# Fitting a minibinder to the loops of a TNT domain protein

A tryptophan, the largest of the amino acids, sits in a loop of a TNT domain-containing protein from Nocardiopsaceae. Around it lies the site for a 94-residue minibinder, with more aromatic rings, some arginines and an acidic loop.

Target sequence: MPTFRAAALTALALISSASPVLAAEAVPSPPLAPVTPLVPEAGCPALDPPPTEEDRDRYLCGDRRLGPRELPADGPVGELVEGYDRLGGLTPVEFLDRWATEDGWDYPEHDGFVVEDGKPVQELRKLPEGWMLDRFGSPWGTFLAPAGASYAERALPPDSLNTWPDGPEHNYNCYEVVRPVTALVGPIAPHFEQPGGGEQLLVPAEQVPEAGGEGYVPVNDLLEWRYLEQRSTSECLFPEEFAA

Starting binder: MKKIKLLEVLNVDQHNGLFFLAVRGLLDDGEEIEEAIIDIRAKKIEDGYTVKAYVLDENGKYESLPVSMELAEQALEYLKILYGIKLPENITVS

The predicted pose of the binder on its target:
């Protein structure tokens, strides 16, 4: 049964805490420092362990935090990232120095809503059947947006465009509201060198009878309880009434 | 008490110091071993991280799963690789 090994190997090959033998292959002497002359200088971080050849092919600077090596140019996601400058004019190291911490990304206060007079700008809004929402993120997460908003308007870090194993390309998911549900909605503050200004939506648990506890309802639960249904990417980008 | 063996990380989301890891794992209750999708949540706190785990039952309700120190360490190692977090010396599990 390679199932155990495939999953564990992928992760353990990267971490290798139980077996130090793979640490040797994770310590190729990256020439980053000695070649910095070129490292142009692009200003890539010195990663520890150094990125593998596969990482360098997949991610900018070989660093998953910086997103895909190449932004998509075609297809539906390509339309959403048109004009997107993932680093906002910073070098990769400058971007990471500003936004990455020992605790992960430095996310904004108040769930990323615009703040006025110390309070988030937000309101509860009933979402009717037929509304299209999308998300660059897993269905275990909670944030949604009106379908078709540009990536820059979402003020997301660039790694939300990465493709996960068995996941949709560029982490993009399209959903349709199929049973009315009330969400907390408001404008997104600038962050991660992006202008923000789109809308984001979160479904509070108290607005959903099936939910228990506090906080916001993950997309998976909204799918399970039939508030949302997953749709093709095209349905989010071309939401014509006759097609719906 | 079910023992969890992590097989594969399927996705990770992050917001405000909270990481949501969706993992494929094995649940071993001493009689049967069953594969499941497990929701692991790691939250940064003043003295390290708290790590909690959940699984959805057949009725769509979350069931808390006990988290071993081994599982919590594995989850944080994934986060170190994926997000560059600093591994804490103290981890709180439940």

That tryptophan is the target's Trp140, and the binder meets the site with its strands, a helix and adjoining loops. All structures and binding outcomes here come from computation, and none has been measured. Each round tests a mutation on the incumbent, the best design so far.

## Round 1: K86N

Binder Lys86, in a loop, rests against target Glu102 and shares a backbone hydrogen bond with it. With asparagine, predicted binding is weaker. The variant has no reliable pose, but losing a positive charge beside an acidic loop may be the cost.

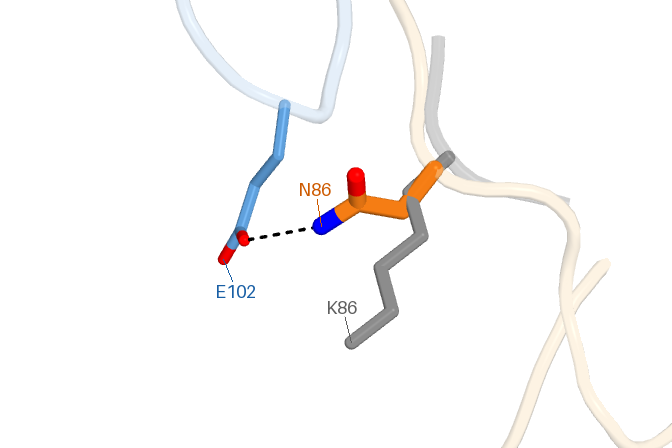
K86N beside target Glu102, with the old side chain gray, the new one orange and the target blue. Dashes in these pictures mark polar contacts in a single prediction; the text goes by what most predictions agree on, which may be fewer bonds.

## Round 2: K86D

Aspartate replaces the same lysine next to target Glu102. Predicted affinity falls, and the binder's placement is uncertain. A short, negative side chain is plausibly repelled by target Glu102 and Asp103.

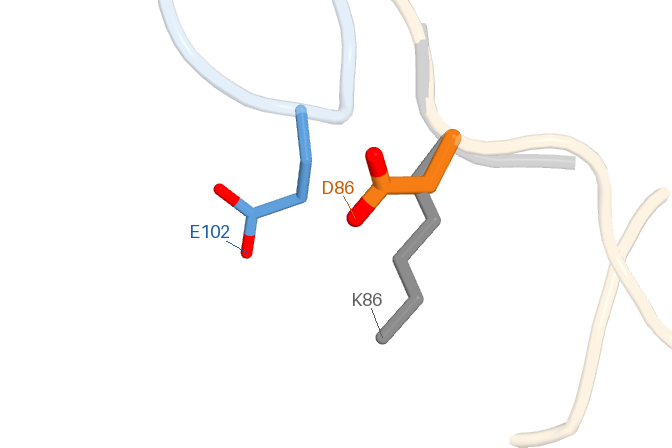
K86D beside target Glu102.

## Round 3: I37L

Ile37, on the binder's third strand, touches target Trp140. Leucine leaves predicted binding about the same and is not kept. It contacts target Phe4 instead, perhaps trading one hydrophobic contact for another.

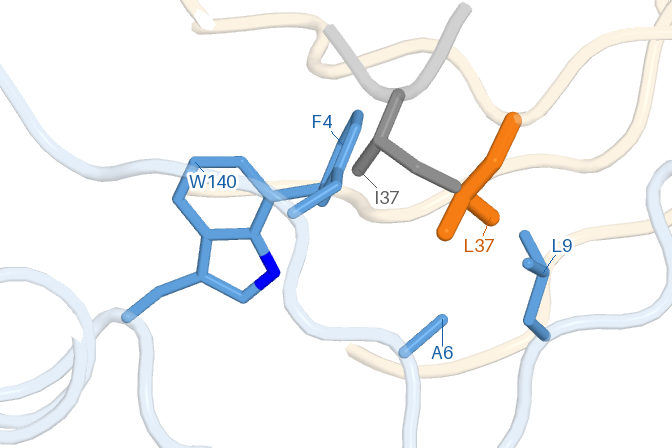
I37L with target Phe4, Ala6, Leu9 and Trp140.

## Round 4: E77F

Glu77, on the binder's helix, has no steady target partner. The predicted effect of phenylalanine is neutral. The ring finds no partner either, and binder Phe19 loses touch with target Asp103 at no apparent cost.

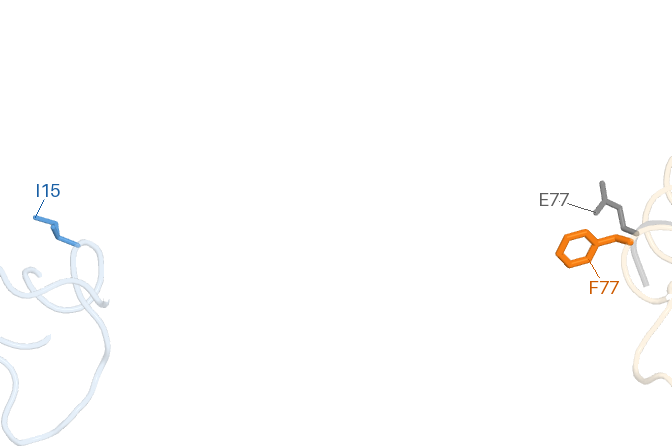
E77F with target Ile15.

## Round 5: K86H

Binder Lys86, against target Glu102, now becomes histidine. The predicted effect is negative, and no dependable pose emerges. Histidine is shorter and mostly uncharged, so it probably complements the acidic loop less well.

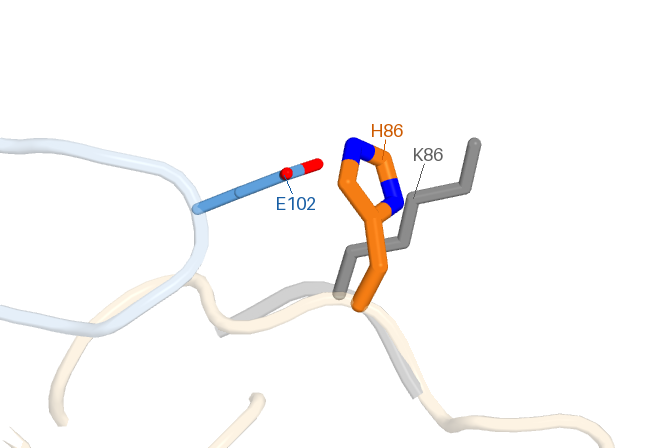
K86H beside target Glu102.

## Round 6: E77V

Valine takes the place of the binder's unengaged Glu77. Predicted affinity holds roughly level, so glutamate stays. The pose shifts, yet valine makes no lasting contact, suggesting that this position lies outside the interface.

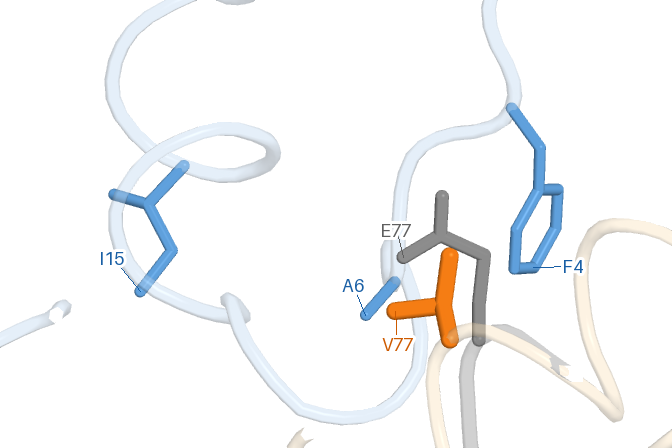
E77V with target Phe4, Ala6 and Ile15.

## Round 7: R41L

Arg41, on the binder's third strand, makes no consistent target contact. With leucine, predicted binding is far stronger, and this variant becomes the incumbent.

Leu41 lies against target Trp140. The binder repositions, bringing its Phe20 onto the same ring, its Leu10 onto target Pro165 and its His15 onto target Tyr107, while some contacts with target Ser138 and Asp103 lapse. A compact hydrocarbon probably covers the indole ring better here than a long, charged chain that is costly to pull out of water.

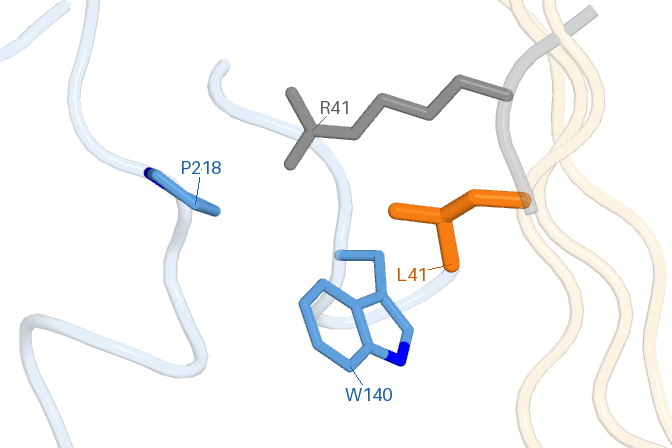
R41L with target Trp140 and Pro218.

## Round 8: D13S

Asp13, on the binder's first strand, forms a salt bridge with target Arg135, sits against Gly137 and Ser138, and hydrogen-bonds to the latter's backbone. With serine, predicted affinity falls sharply. The variant cannot be placed with confidence. Serine likely lacks the charge and reach to hold both arginine and backbone.

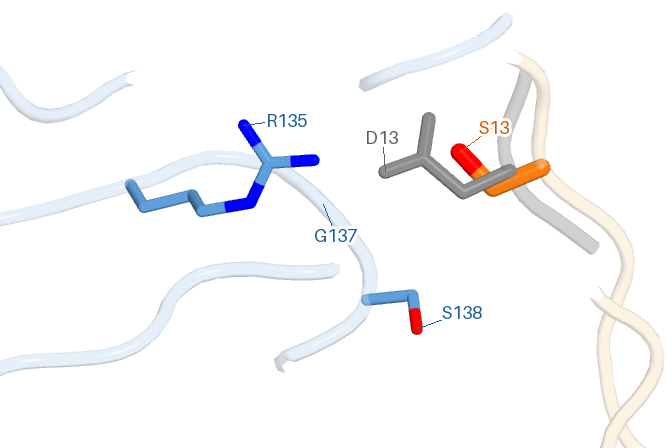
D13S laid onto the earlier design's pose, with target Arg135, Gly137 and Ser138.

## Round 9: N11V

Binder Asn11, on the same strand, touches target Trp164 and hydrogen-bonds to target Asn171. Valine has a strongly negative predicted effect. It keeps the tryptophan contact but loses the hydrogen bond, and the pose moves, separating binder Phe20 from target Gly141. The missing bond may matter, as may valine's branching close to the backbone.

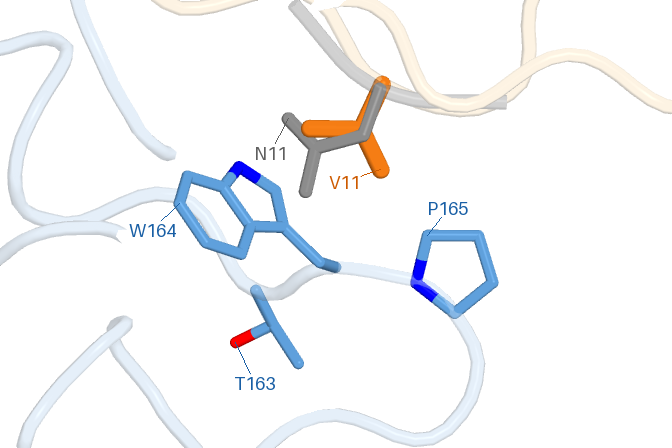
N11V with the old binder laid onto the new pose, showing target Thr163, Trp164 and Pro165.

## Round 10: K86R

Binder Lys86, still lying along target Glu102, becomes arginine. Predicted affinity rises, and the mutation is carried forward. Arg86 preserves the packing and backbone bond and adds salt bridges to target Glu102 and Asp103. Its broad, charged tip may reach those acids more readily.

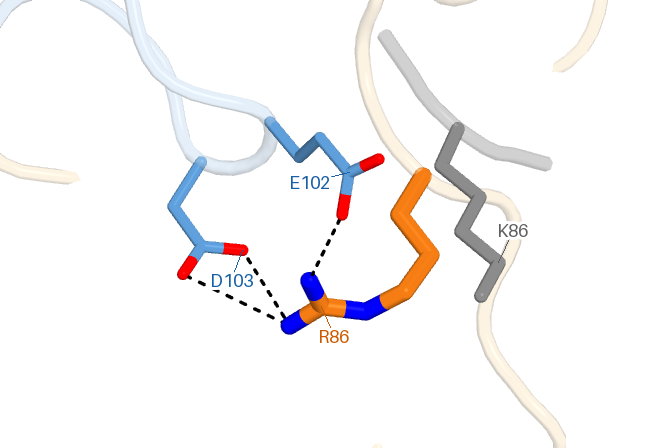
K86R with target Glu102 and Asp103.

## Round 11: Q14L

Gln14, on the binder's first strand, nestles against target Gly104, Trp105 and Tyr107, hydrogen-bonding to the backbone of Trp105. Leucine makes predicted binding weaker.

It still touches Trp105 and keeps a bond from its own backbone to Tyr107, but its side chain cannot hydrogen-bond. The pose shifts, and binder Asp13 loses its salt bridge to target Arg135. Glutamine's amide may help align the strand.

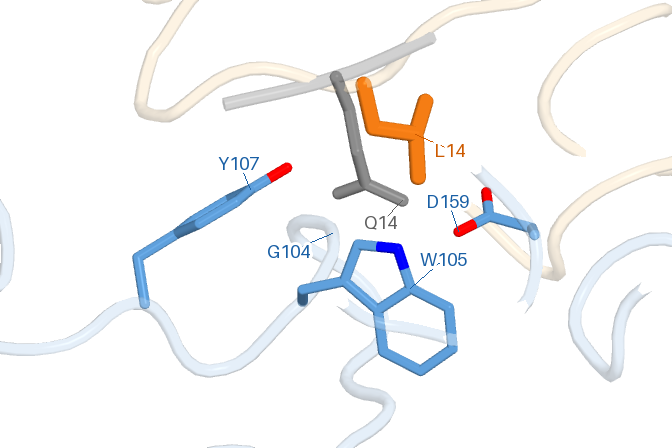
Q14L with target Gly104, Trp105, Tyr107 and Asp159.

## Round 12: F20T

Phe20, on the binder's second strand, spans target Ser138, Trp140 and Gly141. The predicted effect of threonine is positive, giving a new incumbent. Thr20 touches only Trp140, while binder Asp13 regains a hydrogen bond to the Ser138 side chain and binder His15 leaves target Tyr107. Less bulk may let the target loop settle more comfortably.

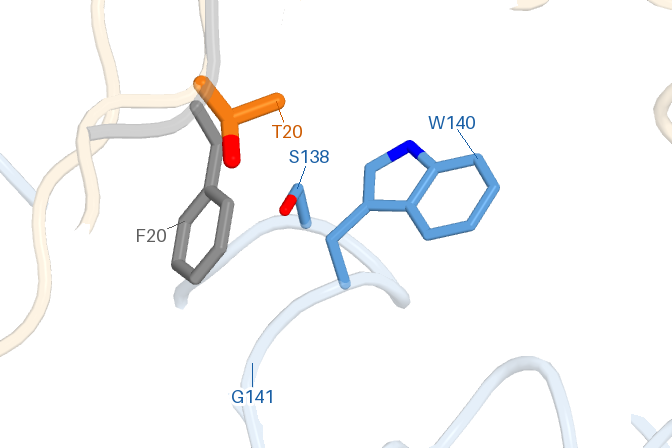
F20T with target Ser138, Trp140 and Gly141.

## Round 13: R86K

Binder Arg86, now salt-bridged only to target Glu102, returns to lysine. Predicted binding is essentially unchanged, so arginine stays. Lysine loses the bridge but retains the packing and backbone bond. Arginine's advantage apparently depends on the rest of the interface.

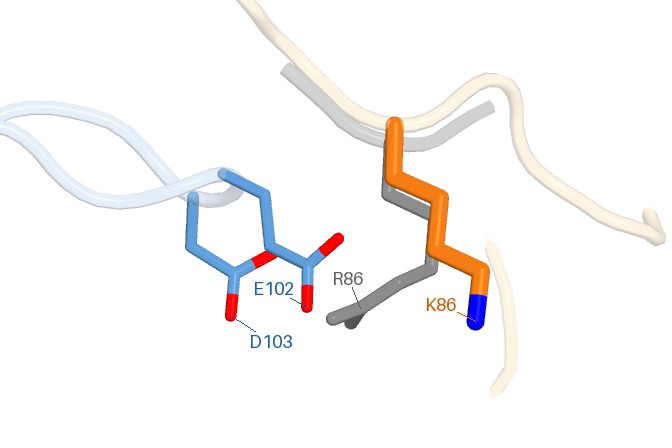
R86K with target Glu102 and Asp103.

## Round 14: D39Y

Asp39, on the binder's third strand, touches target Trp140 and hydrogen-bonds to it. With tyrosine, predicted binding is much weaker. The new ring contacts target Trp140 and Trp164, but the hydrogen bond disappears, as do binder Leu10's contact with Trp164 and binder Lys44's salt bridge to target Asp103. Tyrosine may crowd a spot suited to a small acceptor.

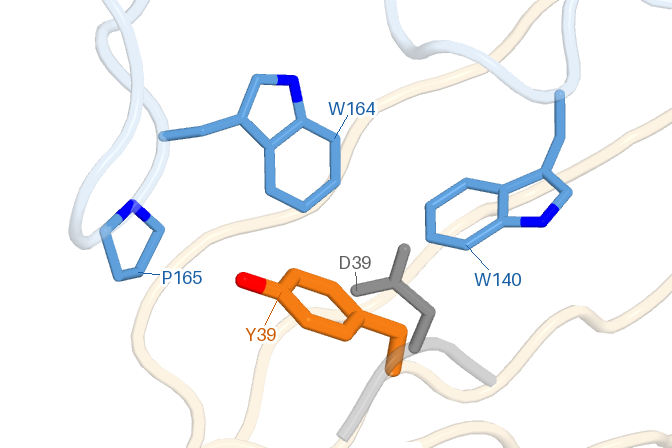
D39Y with target Trp140, Trp164 and Pro165.

## Round 15: L82V

Leu82, on the binder's helix, leans on target Arg64. Valine makes little difference to predicted affinity and is not adopted. It only grazes target Arg64 and Arg65. Binder Tyr78 gains a hydrogen bond to Arg64 while binder Tyr83 loses one to target Asp159, so the changes may cancel.

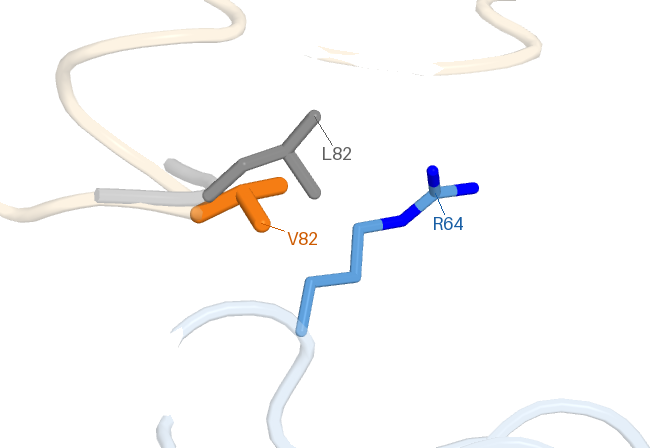
L82V beside target Arg64.

## Round 16: Q14K

Lysine replaces binder Gln14, which lies against target Trp105 and Tyr107 and hydrogen-bonds to both. Predicted affinity falls steeply. There is no trustworthy pose to inspect, but lysine, like leucine, lacks the amide, and its charge may be hard to accommodate.

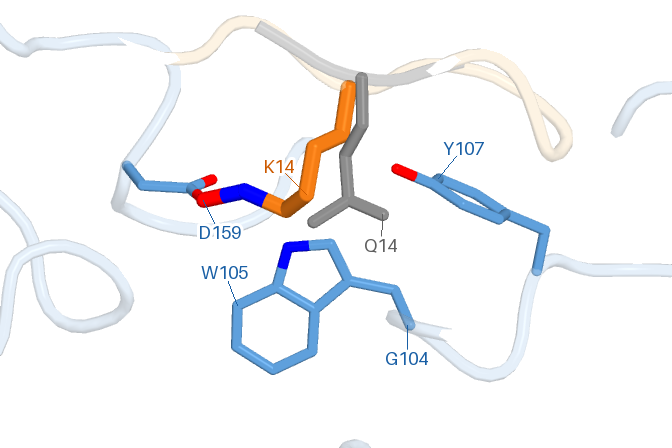
Q14K with target Gly104, Trp105, Tyr107 and Asp159.

## Round 17: N11L

In the incumbent, binder Asn11 now touches only target Trp164. The predicted effect of leucine is neutral, and asparagine remains. Leu11 contacts target Asn162 as well as Trp164. Leucine resembles asparagine in shape, which may explain why it fares better than valine did, though this incumbent also has no hydrogen bond there to lose.

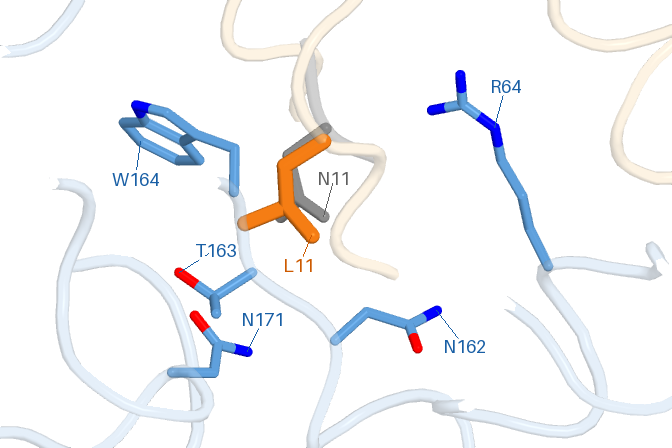
N11L with target Arg64, Asn162, Thr163, Trp164 and Asn171.

## What this target wants from a binder

The best design carries R41L, K86R and F20T, and its predicted binding is far stronger than the starting design's, with a confidently modelled interface.

Final binder: MKKIKLLEVLNVDQHNGLFTLAVRGLLDDGEEIEEAIIDILAKKIEDGYTVKAYVLDENGKYESLPVSMELAEQALEYLKILYGIRLPENITVS

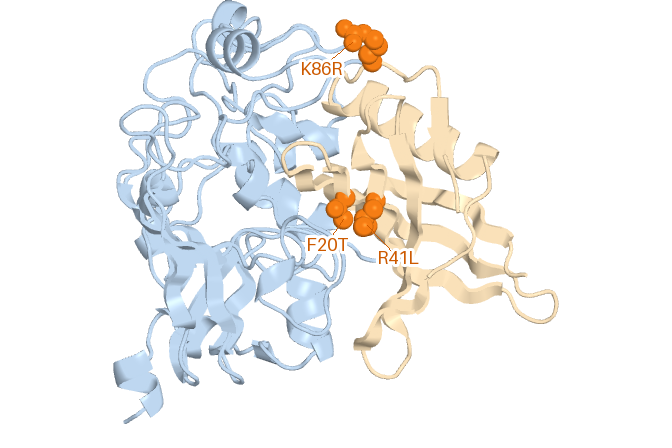
The whole final complex, with the target pale blue, the binder pale orange and side chains that differ from the start as orange spheres.

The predictions favor surrounding target Trp140 with modestly sized binder side chains: hydrophobic leucine at 41, small threonine at 20 and hydrogen-bonding aspartate at 39. Arginine at 41 and the aromatic rings tried at 20 and 39 fare worse.

Along the binder's first strand, they favor specific polar pairings: Asp13 with target Arg135 and Ser138, and Gln14 with the backbone of target Trp105. Serine at 13 and leucine or lysine at 14 are best avoided. Binder position 11, against target Trp164, accepts asparagine or leucine, while valine fares poorly.

Beside the target's acidic loop, the predictions favor a long, positive side chain at binder position 86, arginine or lysine, over asparagine, aspartate or histidine. Binder positions 37, 77 and 82 appear indifferent to the substitutions tried.